Student: A phenylalanine on one of the target's strands, directly following another, stands out in this site. The target is a DUF2808 domain-containing protein from Cyanobacteriota, possibly just one domain of it, and the binder is a 64-residue minibinder.

Target sequence: MGKLGWLGFIPLAIAMPALADCREFLPVGAATAEVRKTVSPSGTLITSDNWNTDFVVPGDRPHRTIRATITAEQTAPFALKLFLKYADNTADKFFENTVRLTAGRPLVLTGTPRPQSQPFQVNVFVGGLEAIGSTYRVQVQGRP

Starting binder: MKVLAPVYQDGNVSFFVEDDDGMLYAVQIPAPDHDEDDEGIVDLDHEIELDDEEYLRQIEEAIA

Folding the sequences together gives this model.
Amino acid sequence: MGKLGWLGFIPLAIAMPALADCREFLPVGAATAEVRKTVSPSGTLITSDNWNTDFVVPGDRPHRTIRATITAEQTAPFALKLFLKYADNTADKFFENTVRLTAGRPLVLTGTPRPQSQPFQVNVFVGGLEAIGSTYRVQVQGRP
Amino acid sequence: MKVLAPVYQDGNVSFFVEDDDGMLYAVQIPAPDHDEDDEGIVDLDHEIELDDEEYLRQIEEAIA
Repeated sequence: MGKLGWLGFIPLAIAMPALADCREFLPVGAATAEVRKTVSPSGTLITSDNWNTDFVVPGDRPHRTIRATITAEQTAPFALKLFLKYADNTADKFFENTVRLTAGRPLVLTGTPRPQSQPFQVNVFVGGLEAIGSTYRVQVQGRP
Repeated sequence: MKVLAPVYQDGNVSFFVEDDDGMLYAVQIPAPDHDEDDEGIVDLDHEIELDDEEYLRQIEEAIA
């Protein structure tokens, strides 16, 4: 008479797929990814405006897509630009328009790195005369 | 997907696109045959019907 073997419970180890590895970029010289700015008056030959923000692109892996998310705190027309900057002092422009942003509604600008080269910085321009005194937030992410 | 207000500037067209989750994207595509620039402030309240298959493909790729 053979004994029936124990039915072993094999614990099912569900291998969760890795979450998409979007990477937040840091502003140059900063420790936090989100930038909050109030649009300054326009620059002169002597005085800089604050309309440009540069973000560091980490060089440890390629990014397939770069996204800048801009959220205005007030409804106003904002002049917006997106550039991907390369180490050879060239840049590619992916957006340039004045857009009436709605307070609290994000707008995503998208840039695509060159096939054989990765940018070292992202420049996000947020300004325009009609936006002076308006506050916004911006963050930049790279997607694999 | 809703497509909003195309804007032509500097040999490009910009589409503003709301995905099914309500996220709003701006997608700029080369439009070298268009030589007139739109002027003024872009308002994001004008939905259009876009039936150009190549633009739709490029938009979907950009926001994927």

How does the binder meet that ring?

Tutor: That is target F95, and binder F16 and A26 lie against it. Nearby, the binder's third strand pairs with the target backbone at V108. All structures here are computed, not measured, as is every verdict on whether a mutation strengthens, weakens or maintains binding. Each design is compared with the parent, meaning the best design so far.

Student: Binder D10, in a loop, forms a salt bridge with target K93 and sits near the like charge of E96. What does D10E do?

Tutor: Predicted affinity is essentially unchanged. Glutamate keeps both the bridge and the unfavorable neighbor, so its extra length apparently alters little. The parent stays.

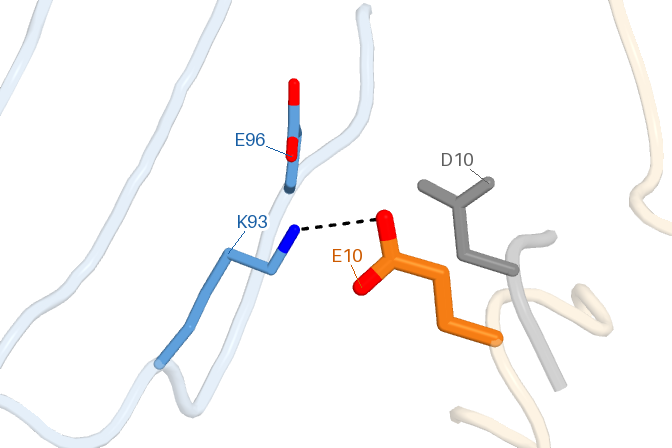
D10E beside target K93 and E96, with the old side chain gray, the new one orange and target residues blue. The close-ups each come from a single predicted structure, whose polar contacts are dashed; the text goes by what most predictions agree on, which may be fewer bonds.

Student: On the binder's third strand, Q28 rests against target F94. What about Q28R?

Tutor: This leaves predicted affinity about where it was. Arginine still touches F94 and adds a hydrogen bond to the target's K93 backbone, while binder Q9 bonds to the backbone of target E96. Exposed hydrogen bonds compete with water, which may be why they earn nothing here. Q28 remains.

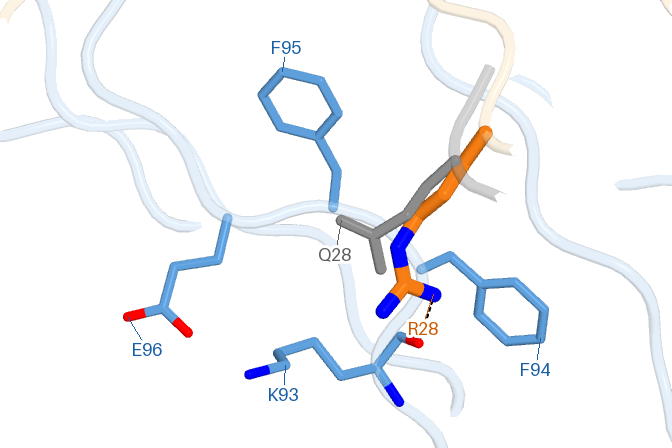
Q28R with target K93, F94, F95 and E96.

Student: M23, on the same strand, touches target V108. How does M23N fare?

Tutor: Predicted affinity holds steady. The shorter, polar asparagine makes no lasting contact with the target, suggesting that methionine's contact contributes little. The mutation is not kept.

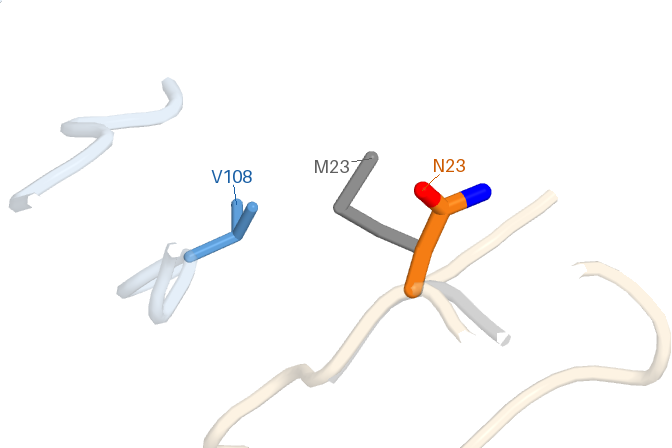
M23N with target V108.

Student: Binder G40, in a loop, only grazes target T98. And G40T?

Tutor: There is no real shift in predicted affinity. Threonine also just skims T98. Elsewhere, binder A26 reaches target L107, and binder Q28 trades target F94 for F95 and the E96 backbone, with no apparent net benefit. Glycine stays.

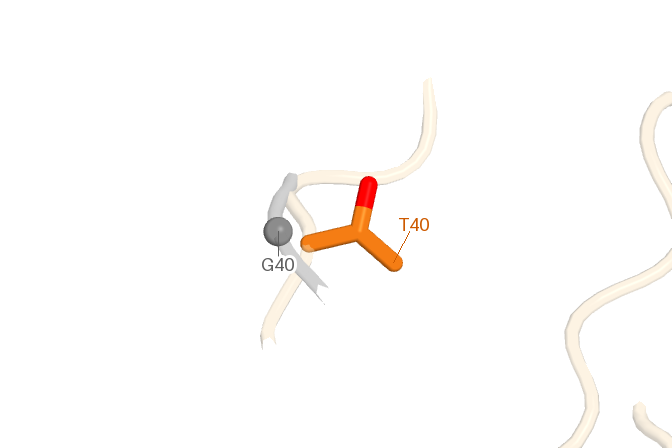
G40T, with no target residue near enough to draw.

Student: P6, on the binder's first strand, has no consistent contact with the target. What happens with P6R?

Tutor: Predicted affinity increases, and this design becomes the parent. Arginine makes no consistent contact either, although binder G22 gains a backbone hydrogen bond to target R105. The contacts do not really explain the gain. Proline lacks a backbone NH and often disturbs strands, so replacing it may help the binder's own sheet.

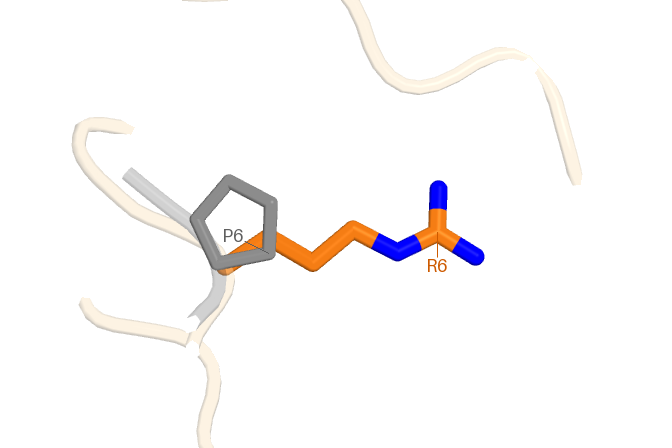
P6R, with no target residue within drawing range.

Student: In this parent, I63 at the end of the binder's helix only brushes target R67. What does I63A do?

Tutor: It decreases predicted affinity. Alanine makes a backbone hydrogen bond to R67, but binder A62 and A64 lose theirs, and Q28 leaves target F94. The larger isoleucine may help hold the helix end in position, and it is retained.

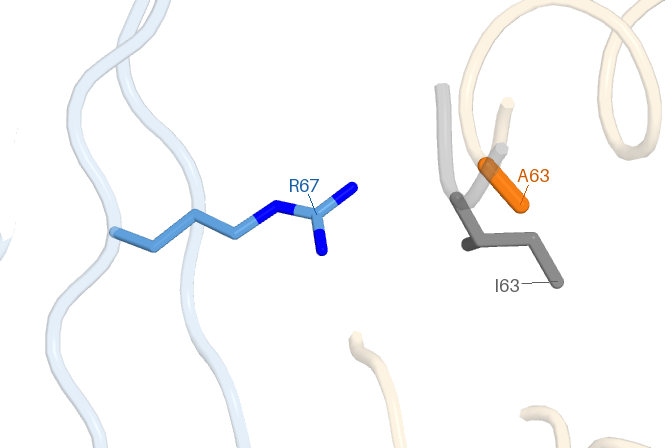
I63A with target R67.

Student: Binder V7, on the first strand, makes glancing contact with target N97. How about V7K?

Tutor: Predicted affinity is much the same. Lysine hydrogen-bonds to N97, and binder F16 now touches that residue too. The cost of restraining a flexible lysine may cancel the benefit. The parent keeps valine.

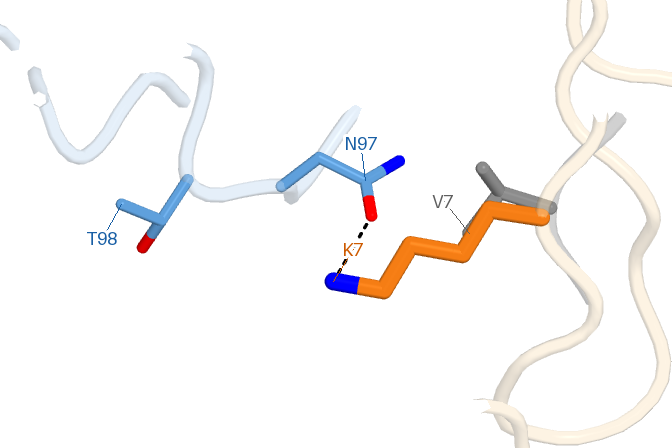
V7K with target N97 and T98.

Student: L44, in a binder loop, leans on target V99. What comes of L44F?

Tutor: A decrease in predicted affinity, so leucine stays. Phenylalanine still touches V99. Binder S14 gains a hydrogen bond to target N97 and binder D43 presses against target R100, but the bond from G22 to R105 disappears. Perhaps the rigid ring fits less comfortably than leucine and shifts its surroundings.

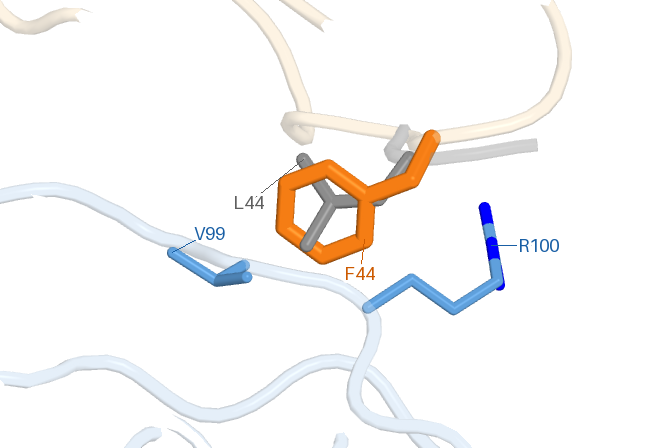
L44F with target V99 and R100.

Student: F16, on the binder's second strand, sits against target F95, V99 and L107. What does F16Y give?

Tutor: Predicted affinity increases, making P6R/F16Y the parent. Tyrosine keeps V99 and L107, and both touches and hydrogen-bonds to target N97. Binder S14 takes up contact with F95, and Q9 engages target E96, while V42 loses N97. Tyrosine probably suits this spot because its ring covers nonpolar side chains while its hydroxyl serves the polar one beside them.

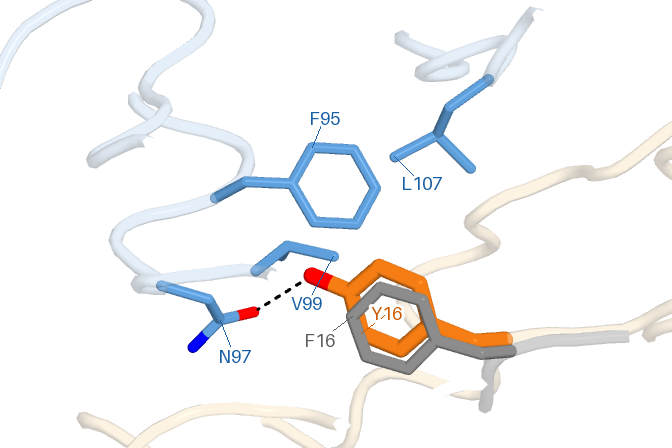
F16Y with target F95, N97, V99 and L107.

Student: Binder A26, on the third strand, now nestles against target F95 and L109, and its backbone bonds to V108 and T110. What about A26F?

Tutor: Predicted affinity decreases sharply, and alanine is retained. Phenylalanine keeps F95 and the V108 pairing but loses L109 and T110. Binder Q9 lets go of target E96, and the bridge from D10 to K93 breaks. New contacts, including a backbone pairing of binder L24 with target P106, do not compensate. The ring is probably too large to let the strands lie close together.

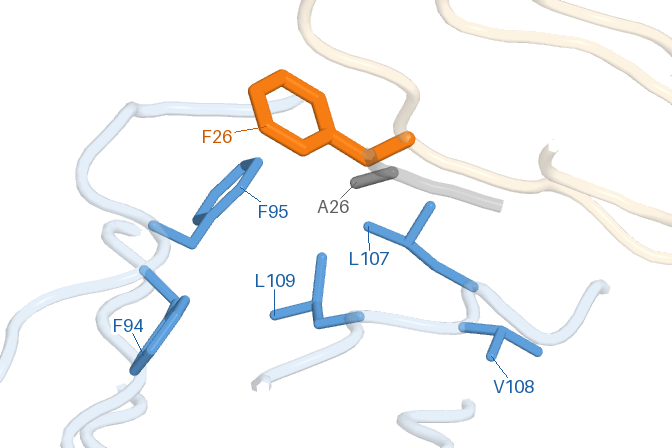
A26F with target F94, F95, L107, V108 and L109.

Student: In the binder's helix, A62 hydrogen-bonds through its backbone to target R67. What does A62H change?

Tutor: Hardly anything in predicted affinity. Histidine keeps the same bond, as one might expect of an interaction made by the backbone, and adds no other. The parent stands.

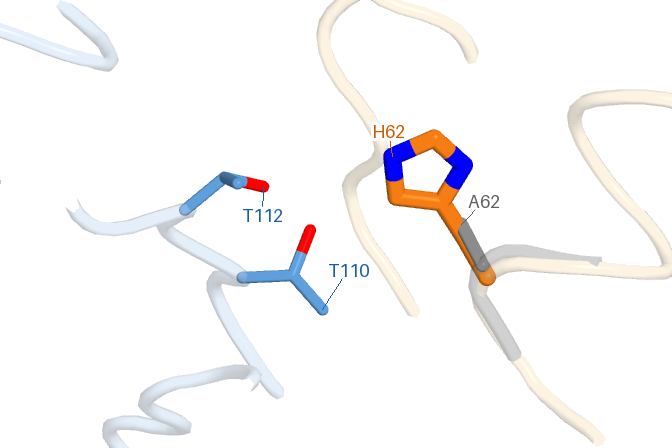
A62H with target T110 and T112.

Student: And A62V, replacing that same R67-bonded alanine?

Tutor: Predicted affinity again stays level. Valine preserves the bond and touches target T110. Binder I63 gains a backbone bond to R67, and Q28 bonds to the backbone at target K93 and F95. Despite these additions, position 62 seems fairly indifferent to the side chains tried, and alanine remains.

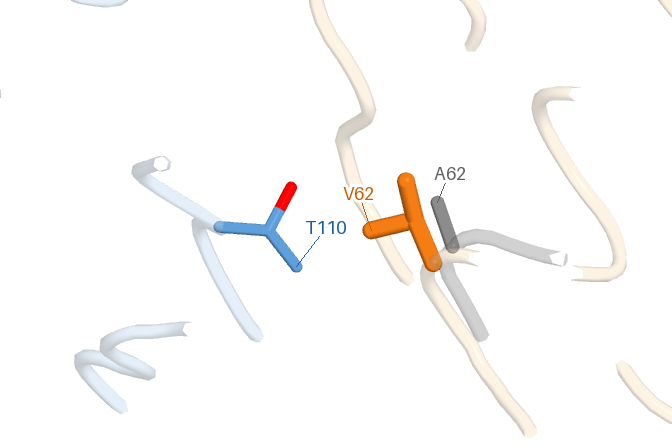
A62V with target T110.

Student: V27, on the binder's third strand, lies at the fringe of target F95 and T110. How does V27I do?

Tutor: It makes no appreciable difference to predicted affinity. Isoleucine is just as peripheral to both. These branched residues each suit a strand, and the added carbon seems to find nothing new to touch. Valine stays.

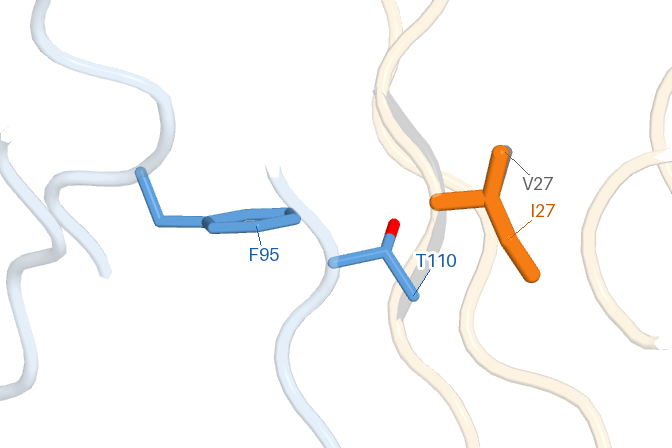
V27I with target F95 and T110.

Student: Binder L24, on that strand too, contacts target R105 and L107 and pairs with the V108 backbone. What about L24A?

Tutor: Predicted affinity is about equal to the parent's, which is kept. Alanine retains L107 and the pairing but loses R105. Binder G22 also loses R105, and V42 no longer rests against target T98, while binder L44 and I63 gain backbone bonds to R105 and R67, respectively. The strand pairing likely matters more than leucine's bulk, and the G22 bond looks replaceable.

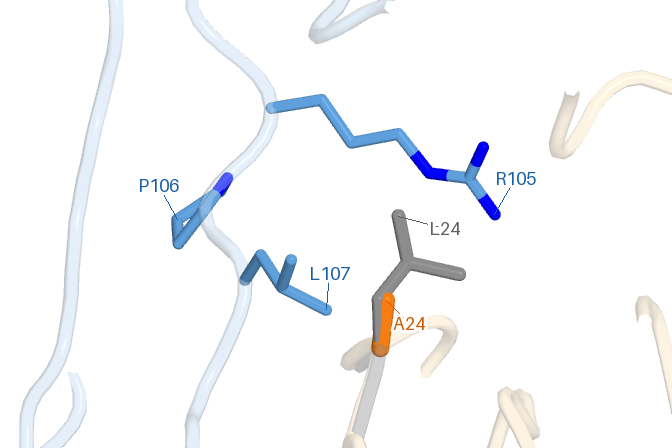
L24A with target R105, P106 and L107.

Student: Binder Y16 hydrogen-bonds to target N97 and covers V99 and L107. What happens with Y16K?

Tutor: Predicted affinity decreases, so tyrosine stays. Lysine gives up those contacts and bonds to the backbone of target R100. Binder S14 takes over bonding to N97, but Q9 loses E96 and D10 loses K93. A slender, charged chain is probably a poor cover for a patch that both aromatic residues occupy.

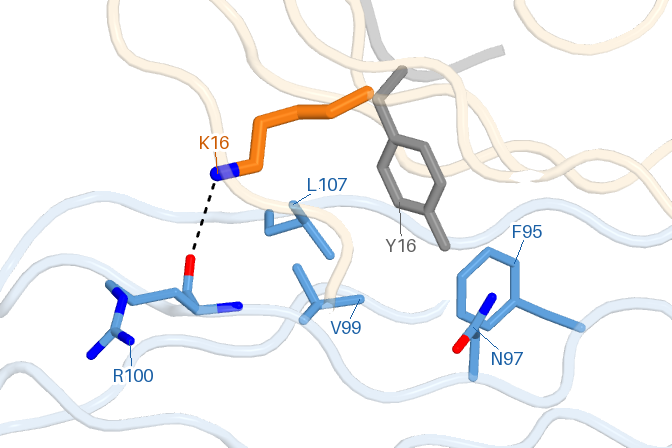
Y16K with target F95, N97, V99, R100 and L107.

Student: E18, on the binder's second strand, forms a salt bridge with target R105. What does E18W do?

Tutor: The result is a large decrease in predicted affinity, and glutamate is kept. Tryptophan lies against R105 but cannot offer a negative charge. Binder G22 and L24 lose R105 as well, and M23 loses target V108. Both the missing bridge and the added bulk may contribute, and this mutation cannot separate them.

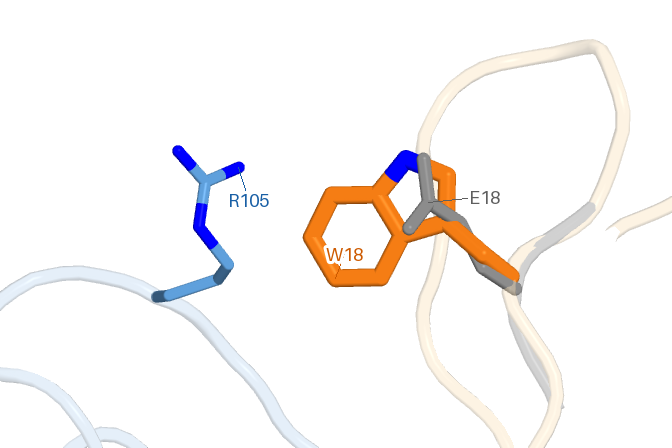
E18W with target R105.

Student: Which design comes out best overall?

Tutor: P6R/F16Y. Its predicted affinity is far higher than the starting binder's, and its interface is modelled with confidence.

Final binder: MKVLARVYQDGNVSFYVEDDDGMLYAVQIPAPDHDEDDEGIVDLDHEIELDDEEYLRQIEEAIA

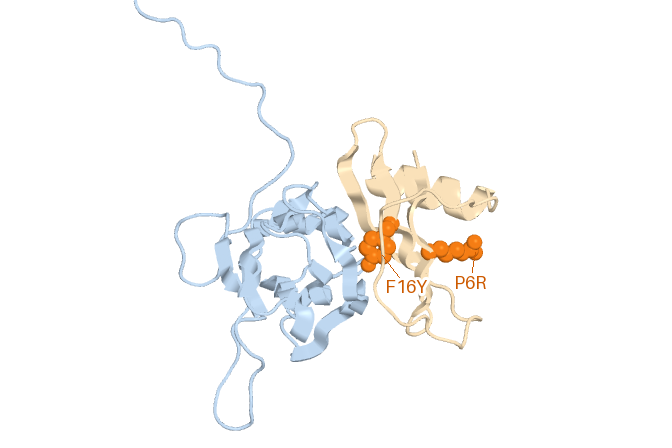
The whole final complex, with the target pale blue, the binder pale orange and the side chains that differ from the start as orange spheres.

Student: So what does this target want from a binder?

Tutor: The predictions favor a strand paired closely with target V108 and T110 through binder positions 24 and 26, with a small side chain at 26 against F95 and L109. At binder position 16, they favor an aromatic ring over target V99 and L107, preferably tyrosine, which also bonds to N97. They prefer glutamate at 18 opposite target R105, leucine at 44 against V99, and isoleucine at 63 near R67. Arginine does better than proline at 6, probably indirectly.

The modelled interface also uses binder V42 to pair with target T98 and R100, and binder D10 and D43 to bridge to K93 and R100, though their importance is not isolated. Binder positions 23, 24, 27 and 62 tolerate the changes tried, and extra peripheral hydrogen bonds alone bring no predicted gain. The predictions argue against bulky rings at 18, 26 or 44, lysine at 16, and trimming 63 to alanine.